# Nanobody variants against a Vibrionaceae Hpt domain-containing protein

The target is an Hpt domain-containing protein from Vibrionaceae.

Target sequence: MPELIQFYIIESKERVGIISKAEKEKDFQTLEFETHTLGSSALTLGNIALSAISREIELHCMQQQFDEALEKSALLPDIASKSFSALETRNAQGFTK

Starting nanobody, numbered sequentially along the chain: EVQLLESGGGEVQPGGSLRLSCAASGFTDRRSLMSWYRQAPGKQREWVSVVSHQGYAVYAESVKGRFTISRDNAKNTLYLQMSSLRAEDTAVYYCAKIDRVGILYYPSYWGQGTLVTVKP

All structures and binding effects described here, however plausible, are computed rather than measured.

## 1. p.Ser52Tyr

The CDR2 swap p.Ser52Tyr has a strongly negative predicted effect, so the starting nanobody remains the baseline. Binder Ser52 lies against target Ile10 and hydrogen-bonds to target Glu14. With tyrosine, the complex cannot be modelled reliably, which suggests that the site has room for a small hydroxyl side chain but not for a ring.

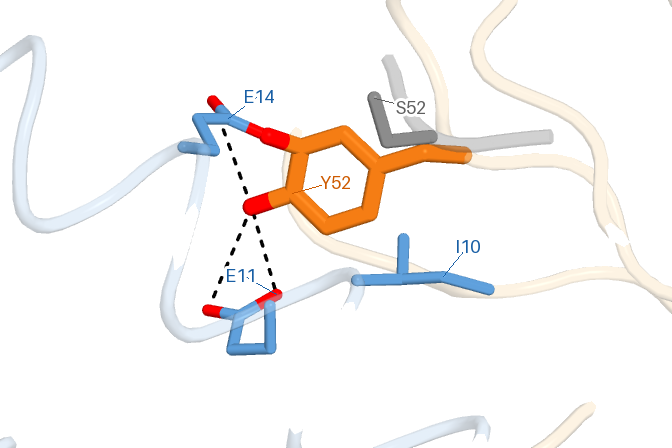
The p.Ser52Tyr site, with the old side chain in gray, the new one in orange, and target Ile10, Glu11 and Glu14 in blue. Here and below, any dashes link polar atoms that lie close in one sampled model; the text counts only contacts that most of the models share.

## 2. p.Leu33Tyr

For p.Leu33Tyr in CDR1, the predicted effect is strongly negative, and the swap is dropped. Binder Leu33 makes nonpolar contact with Phe7 and Ile10 on a target helix. The variant has no dependable binding geometry, perhaps because tyrosine is too long and rigid for this space.

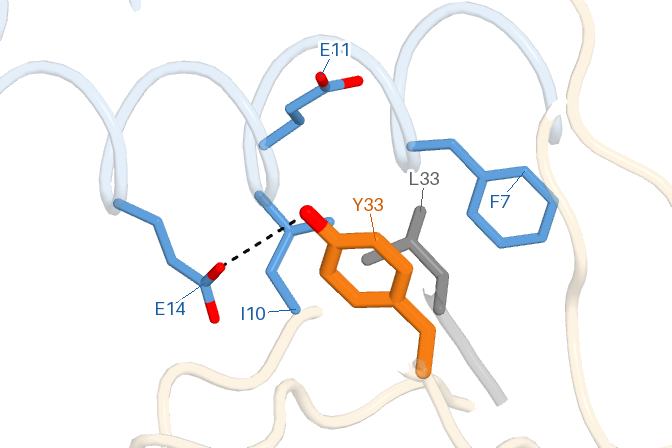
The p.Leu33Tyr swap beside target Phe7, Ile10, Glu11 and Glu14.

## 3. p.Ile98Val

The predicted effect of p.Ile98Val in CDR3 is neutral, and the baseline keeps isoleucine. Either branched side chain reaches target Phe7. Elsewhere, binder Arg100 loses its salt bridge to target Glu11, while binder Ile103 and Tyr105 lose contact with target Ser41 and Leu4, respectively, at no evident net cost.

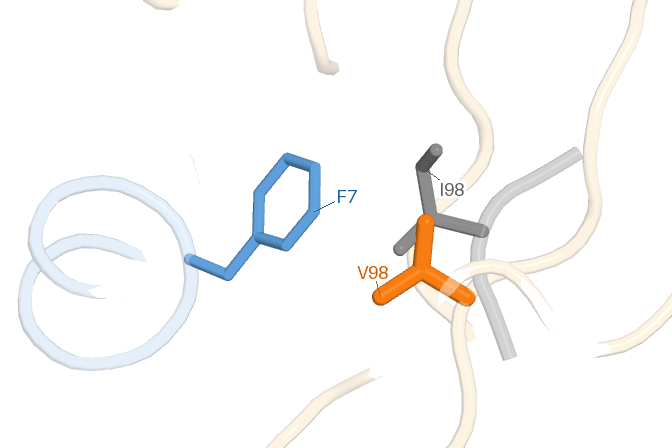
The p.Ile98Val swap beside target Phe7.

## 4. p.Arg31Lys and p.Tyr105Phe

Combining p.Arg31Lys in CDR1 with p.Tyr105Phe in CDR3 gives a negative predicted effect, and neither is kept. Binder Arg31 forms a salt bridge with target Glu34, albeit near the like charge of target Arg15, whereas lysine finds no lasting partner. Binder Phe105 preserves the ring's contacts with target Leu4, Phe7, Tyr8 and Glu11, but lacks the hydroxyl that bonds to Glu11. Either polar loss could be responsible, and a new hydrogen bond from binder Arg100 to target Ser41 apparently does not compensate.

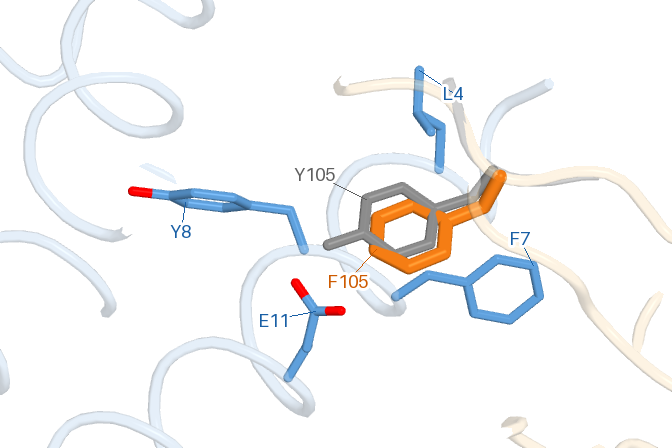
The p.Tyr105Phe swap among target Leu4, Phe7, Tyr8 and Glu11.

## 5. p.Leu33Pro and p.Val58Ser

With p.Leu33Pro in CDR1 and p.Val58Ser in CDR2, the predicted effect is positive, and this design becomes the baseline. The contacts of binder position 33 move from target Phe7 and Ile10 to Ile10 and Glu11. Binder Val58 rests against target Gln6 and Ile10, while serine gives up Ile10 and adds a hydrogen bond to the Gln6 amide. That polar match may help, as may a loop stiffened by proline, but the two cannot be separated. The gain comes despite loss of the salt bridge from binder Arg31 to target Glu34.

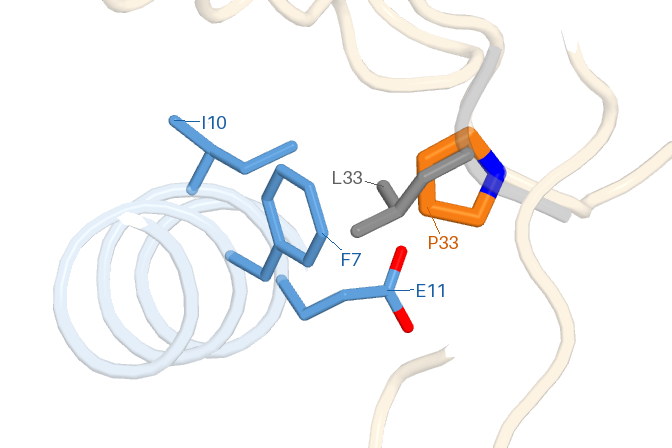
The p.Leu33Pro swap beside target Phe7, Ile10 and Glu11.

## 6. p.Ser52Arg and p.Tyr105Lys

The pair p.Ser52Arg and p.Tyr105Lys has a strongly negative predicted effect and is discarded. In the baseline, binder Ser52 hydrogen-bonds to target Glu14, and binder Tyr105 covers target Leu4, Phe7, Tyr8 and Glu11. No reliable complex emerges for the variant. Although positive charges might seem suited to these glutamates, arginine probably crowds its site, and lysine is a poor substitute for a ring on a largely nonpolar patch.

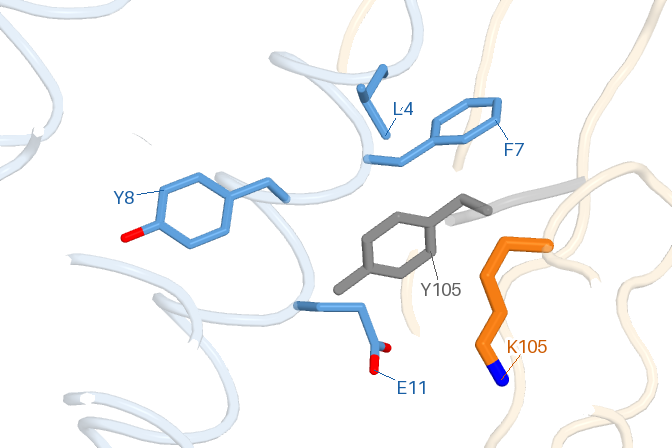
The p.Tyr105Lys swap, with the variant superposed on the earlier design's pose, near target Leu4, Phe7, Tyr8 and Glu11.

## 7. p.Gln54Ser and p.Arg100His

Together, p.Gln54Ser in CDR2 and p.Arg100His in CDR3 have a positive predicted effect, and both enter the baseline. Binder Gln54 leans on target Glu14 and makes a backbone hydrogen bond to it. Serine keeps that bond and adds one from its side chain. Binder His100 has no persistent target contact, but it removes a positive charge from beside target Arg15.

Either change might outweigh the accompanying losses: binder Pro33 leaves target Ile10, and binder Tyr37 and His53 lose hydrogen bonds to target Glu3 and Glu14, respectively.

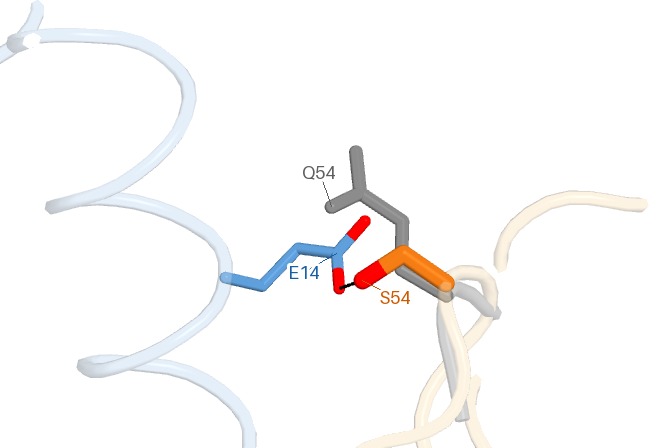
The p.Gln54Ser swap beside target Glu14.

## 8. p.Ile103Gly

The CDR3 swap p.Ile103Gly yields a positive predicted effect and is carried forward. Binder Ile103 sits against target Ser41, Thr44 and Leu45, a surface that glycine only grazes. Meanwhile, Tyr37 in the binder framework regains its hydrogen bond to target Glu3 and settles against Glu3 and Phe7. Removing a bulky loop side chain may let the rest of the nanobody seat more closely.

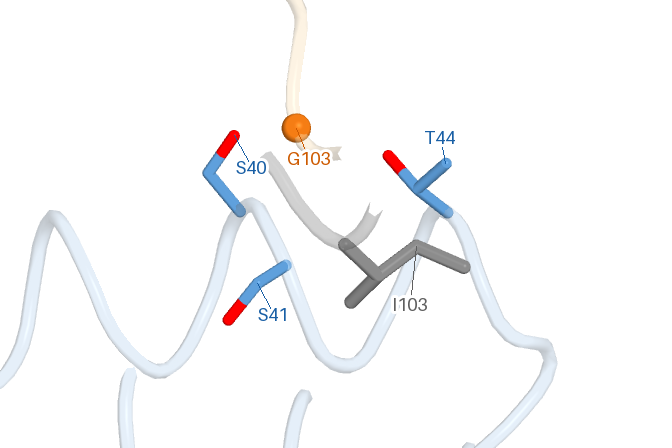
The p.Ile103Gly swap, with the old binder superposed on the new pose, near target Ser40, Ser41 and Thr44.

## 9. p.Gly103Pro

At the same position, p.Gly103Pro has a strongly negative predicted effect, so glycine stays. Proline merely brushes target Thr44, and the nanobody shifts on the target. Binder Tyr37 loses its hold on target Glu3 and Phe7, although other contacts appear, including the salt bridge from binder Arg31 to target Glu34. Since glycine outperforms both isoleucine and proline, this position seems to need minimal bulk or a flexible backbone.

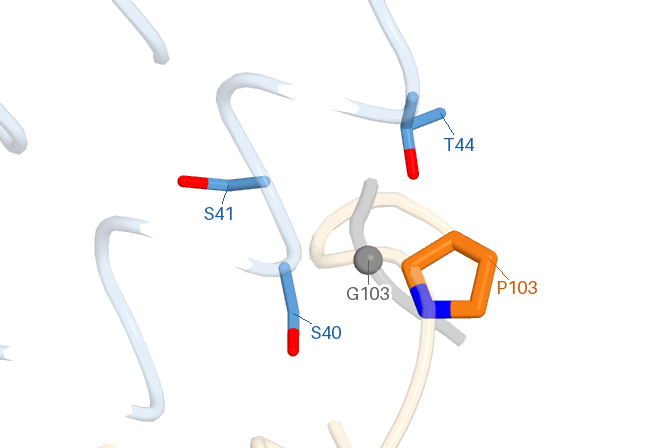
The p.Gly103Pro swap beside target Ser40, Ser41 and Thr44.

## 10. p.Ser52Met and p.Ala57Phe

For p.Ser52Met with p.Ala57Phe, both in CDR2, the predicted effect is strongly negative, and the baseline stands. Binder Ser52 bonds to target Glu14, while binder Ala57 lies just within reach of target Ile10. The variant cannot be placed with confidence. Methionine adds bulk and removes the serine hydroxyl, in line with the earlier results at position 52, but the phenylalanine may also contribute.

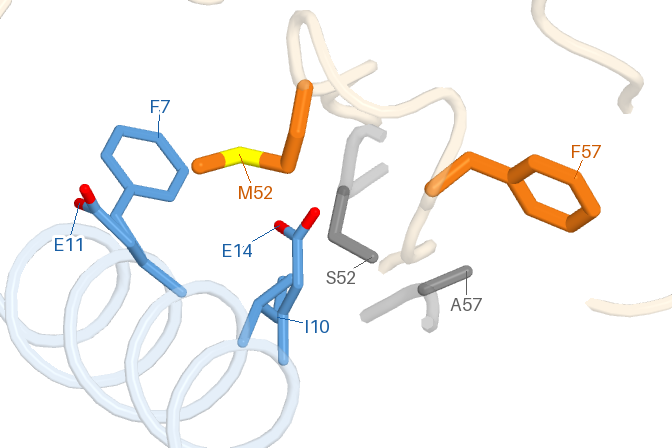
The p.Ser52Met and p.Ala57Phe swaps near target Phe7, Ile10, Glu11 and Glu14.

## 11. p.Val51Tyr

The predicted effect of p.Val51Tyr in CDR2 is strongly negative, and valine is retained. Both residues make only marginal contact with target Ile10, so the contacts do not explain the result. The larger ring might disturb the nanobody's own packing beneath the loop.

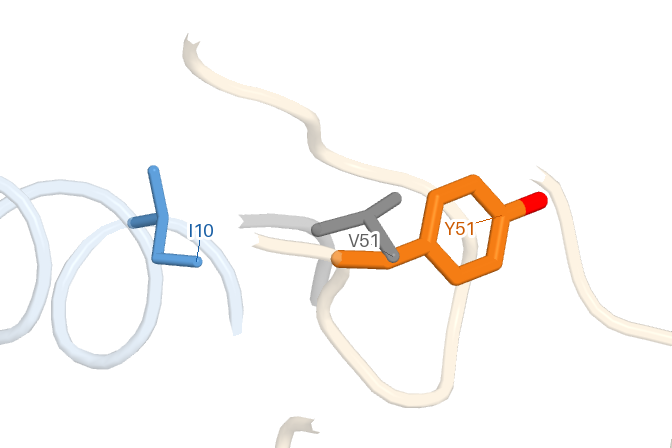
The p.Val51Tyr swap near target Ile10.

## 12. p.Leu104Tyr

Introducing p.Leu104Tyr in CDR3 leaves predicted binding essentially unchanged, and the baseline keeps leucine. Binder Leu104 contacts target Thr44, and tyrosine extends that contact to target Leu45. The position appears to accept a larger side chain without profiting from it.

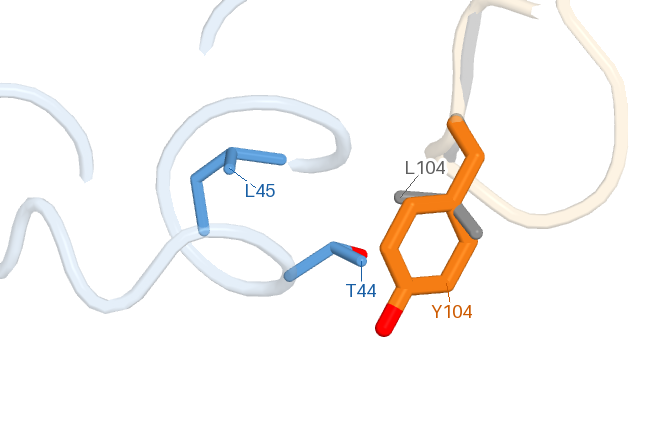
The p.Leu104Tyr swap beside target Thr44 and Leu45.

## 13. p.His100Arg

Restoring arginine through p.His100Arg has a positive predicted effect and sets a new baseline. Binder His100 only skims target Arg15, Thr37 and Ser41. The longer arginine lies along target Thr37 and hydrogen-bonds to its backbone, as well as to target Ser40 and Ser41. Neighboring binder residues also engage: Gly103 makes a backbone hydrogen bond to target Ser41, Leu104 reaches target Leu45, and Tyr106 meets target Leu4.

This network presumably outweighs repulsion from nearby target Arg15. Arginine lacks these bonds just before its replacement in design 7, so its value may depend on its surroundings, which now include binder Gly103.

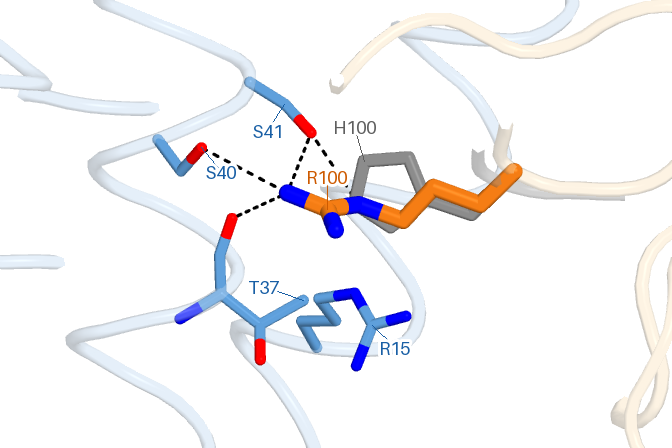
The p.His100Arg swap among target Arg15, Thr37, Ser40 and Ser41.

## 14. p.Arg31Phe and p.Tyr105Pro

When p.Arg31Phe accompanies p.Tyr105Pro, the predicted effect is strongly negative, and both are dropped. Binder Arg31 is by now peripheral, and phenylalanine makes no stable contact there. Binder Tyr105 contacts target Phe7, Tyr8 and Glu11 and hydrogen-bonds to target Arg15, whereas proline reaches only Leu4 and Phe7. Binder Arg100 also trades target Thr37 and Ser40 for a salt bridge to Glu11. Loss of the tyrosine is a plausible cause, though the pairing leaves this unproven.

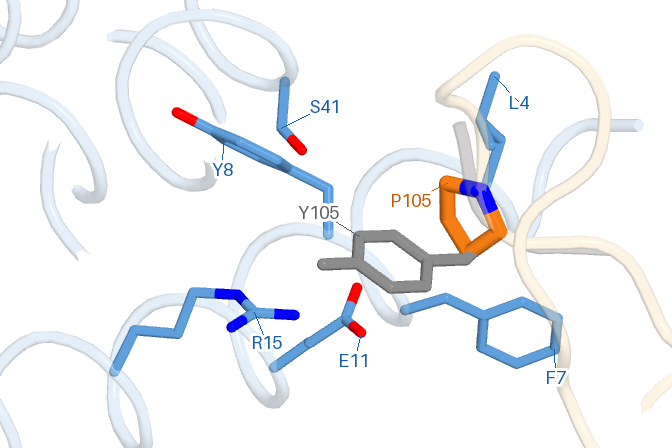
The p.Tyr105Pro swap among target Leu4, Phe7, Tyr8, Glu11, Arg15 and Ser41.

## 15. p.His53Tyr and p.Tyr56Asp

The CDR2 swaps p.His53Tyr and p.Tyr56Asp produce a negative predicted effect and are not adopted. Binder position 53 hardly reaches target Glu14 with either residue. Binder Tyr56 spans target Ile10, Lys13 and Glu14, but aspartate retains only Ile10. The smaller contact surface and a negative charge near Glu14 could account for the decline, although a contribution from position 53 cannot be excluded.

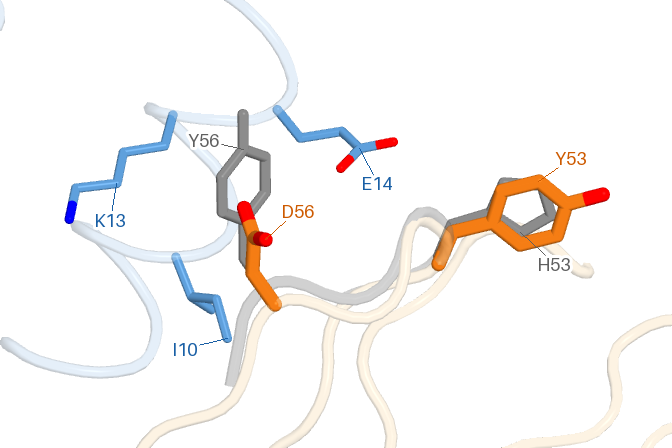
The p.Tyr56Asp and p.His53Tyr swaps near target Ile10, Lys13 and Glu14.

## 16. p.Ser52Lys and p.Pro107Trp

With p.Ser52Lys in CDR2 and p.Pro107Trp in CDR3, the predicted effect is strongly negative, leaving the baseline as it is. Binder Ser52 fits against target Ile10 and bonds to Glu14, while binder Pro107 lightly touches target Phe7. The variant yields no trustworthy binding mode. Both swaps add bulk, and either could obstruct the approach to the helix.

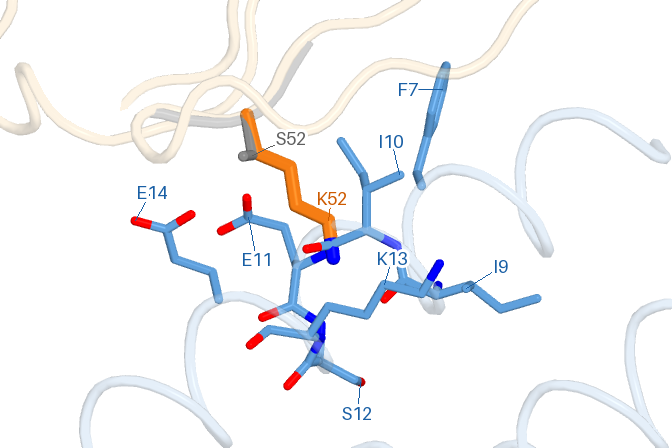
The p.Ser52Lys swap, with the variant superposed on the earlier design's pose, near target residues including Phe7, Ile10, Glu11 and Glu14.

## 17. p.Pro33Leu and p.Ser58Asn

Pairing p.Pro33Leu with p.Ser58Asn has a negative predicted effect, so proline and serine remain. Binder Leu33 keeps proline's contact with target Glu11 and adds Phe7. Binder Asn58 still hydrogen-bonds to target Gln6, but its packing moves from Gln6 to Ile10. The cost may lie in CDR3, where binder Arg100 exchanges contacts with target Thr37 and Ser40 for a Glu11 salt bridge, and binder Gly103 loses its bond to target Ser41.

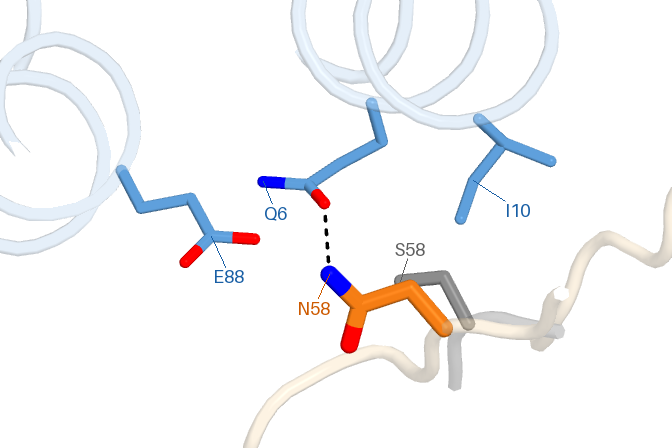
The p.Ser58Asn swap near target Gln6, Ile10 and Glu88.

## 18. p.Pro107His

For p.Pro107His in CDR3, the predicted effect is strongly negative, and proline is kept. Histidine contacts target Phe7 more fully than proline does, but binder Tyr37 loses its own contact with that ring. Binder Arg100 leaves target Thr37, and both it and binder Tyr105 form polar links to target Glu11. Proline may therefore matter mainly by shaping the loop.

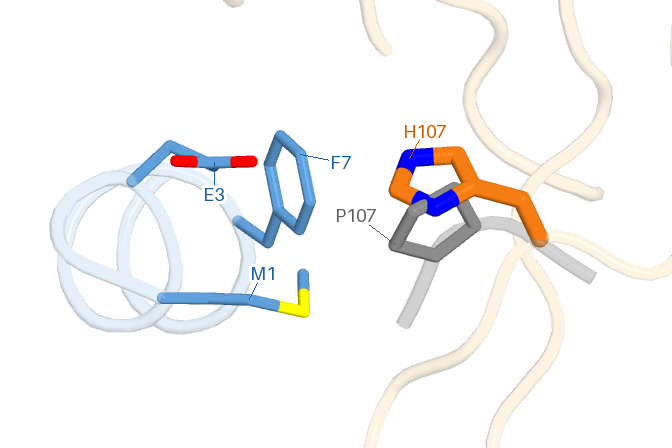
The p.Pro107His swap near target Met1, Glu3 and Phe7.

## The best design and what the predictions favor

Design 13 is the best overall, with a confidently modelled interface and a strongly positive predicted effect relative to the start. It carries p.Leu33Pro, p.Gln54Ser, p.Val58Ser and p.Ile103Gly.

Its sequence: EVQLLESGGGEVQPGGSLRLSCAASGFTDRRSPMSWYRQAPGKQREWVSVVSHSGYASYAESVKGRFTISRDNAKNTLYLQMSSLRAEDTAVYYCAKIDRVGGLYYPSYWGQGTLVTVKP

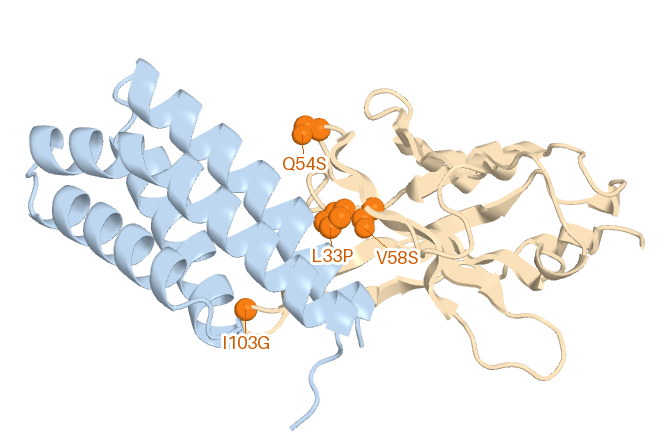
The whole final complex, with the target in pale blue, the binder in pale orange, and side chains that differ from the start as orange spheres.

The predictions favor a nonpolar and aromatic surface over target Phe7 and Ile10, supplied by binder Tyr37, Trp47, Val50, Tyr56, Ile98 and Tyr105. Around it, they favor small hydroxyl side chains: binder Ser52 and Ser54 for target Glu14, and binder Ser58 for target Gln6. Support for binder Pro33, Ser54 and Ser58 comes only from paired swaps. In CDR3, the preferred combination is Arg100 reaching target Thr37, Ser40 and Ser41, with glycine at 103 and proline at 107. Valine at 98 and tyrosine at 104 are tolerated.

The predictions disfavor large side chains at binder position 52, tyrosine at 33 or 51, and proline at 103. Designs that replace binder Tyr56 or Tyr105 also fare worse, though always with another swap present. An added local contact or salt bridge brings no expected benefit in the designs where binder Tyr37 or Arg100 is drawn away from its favored partners.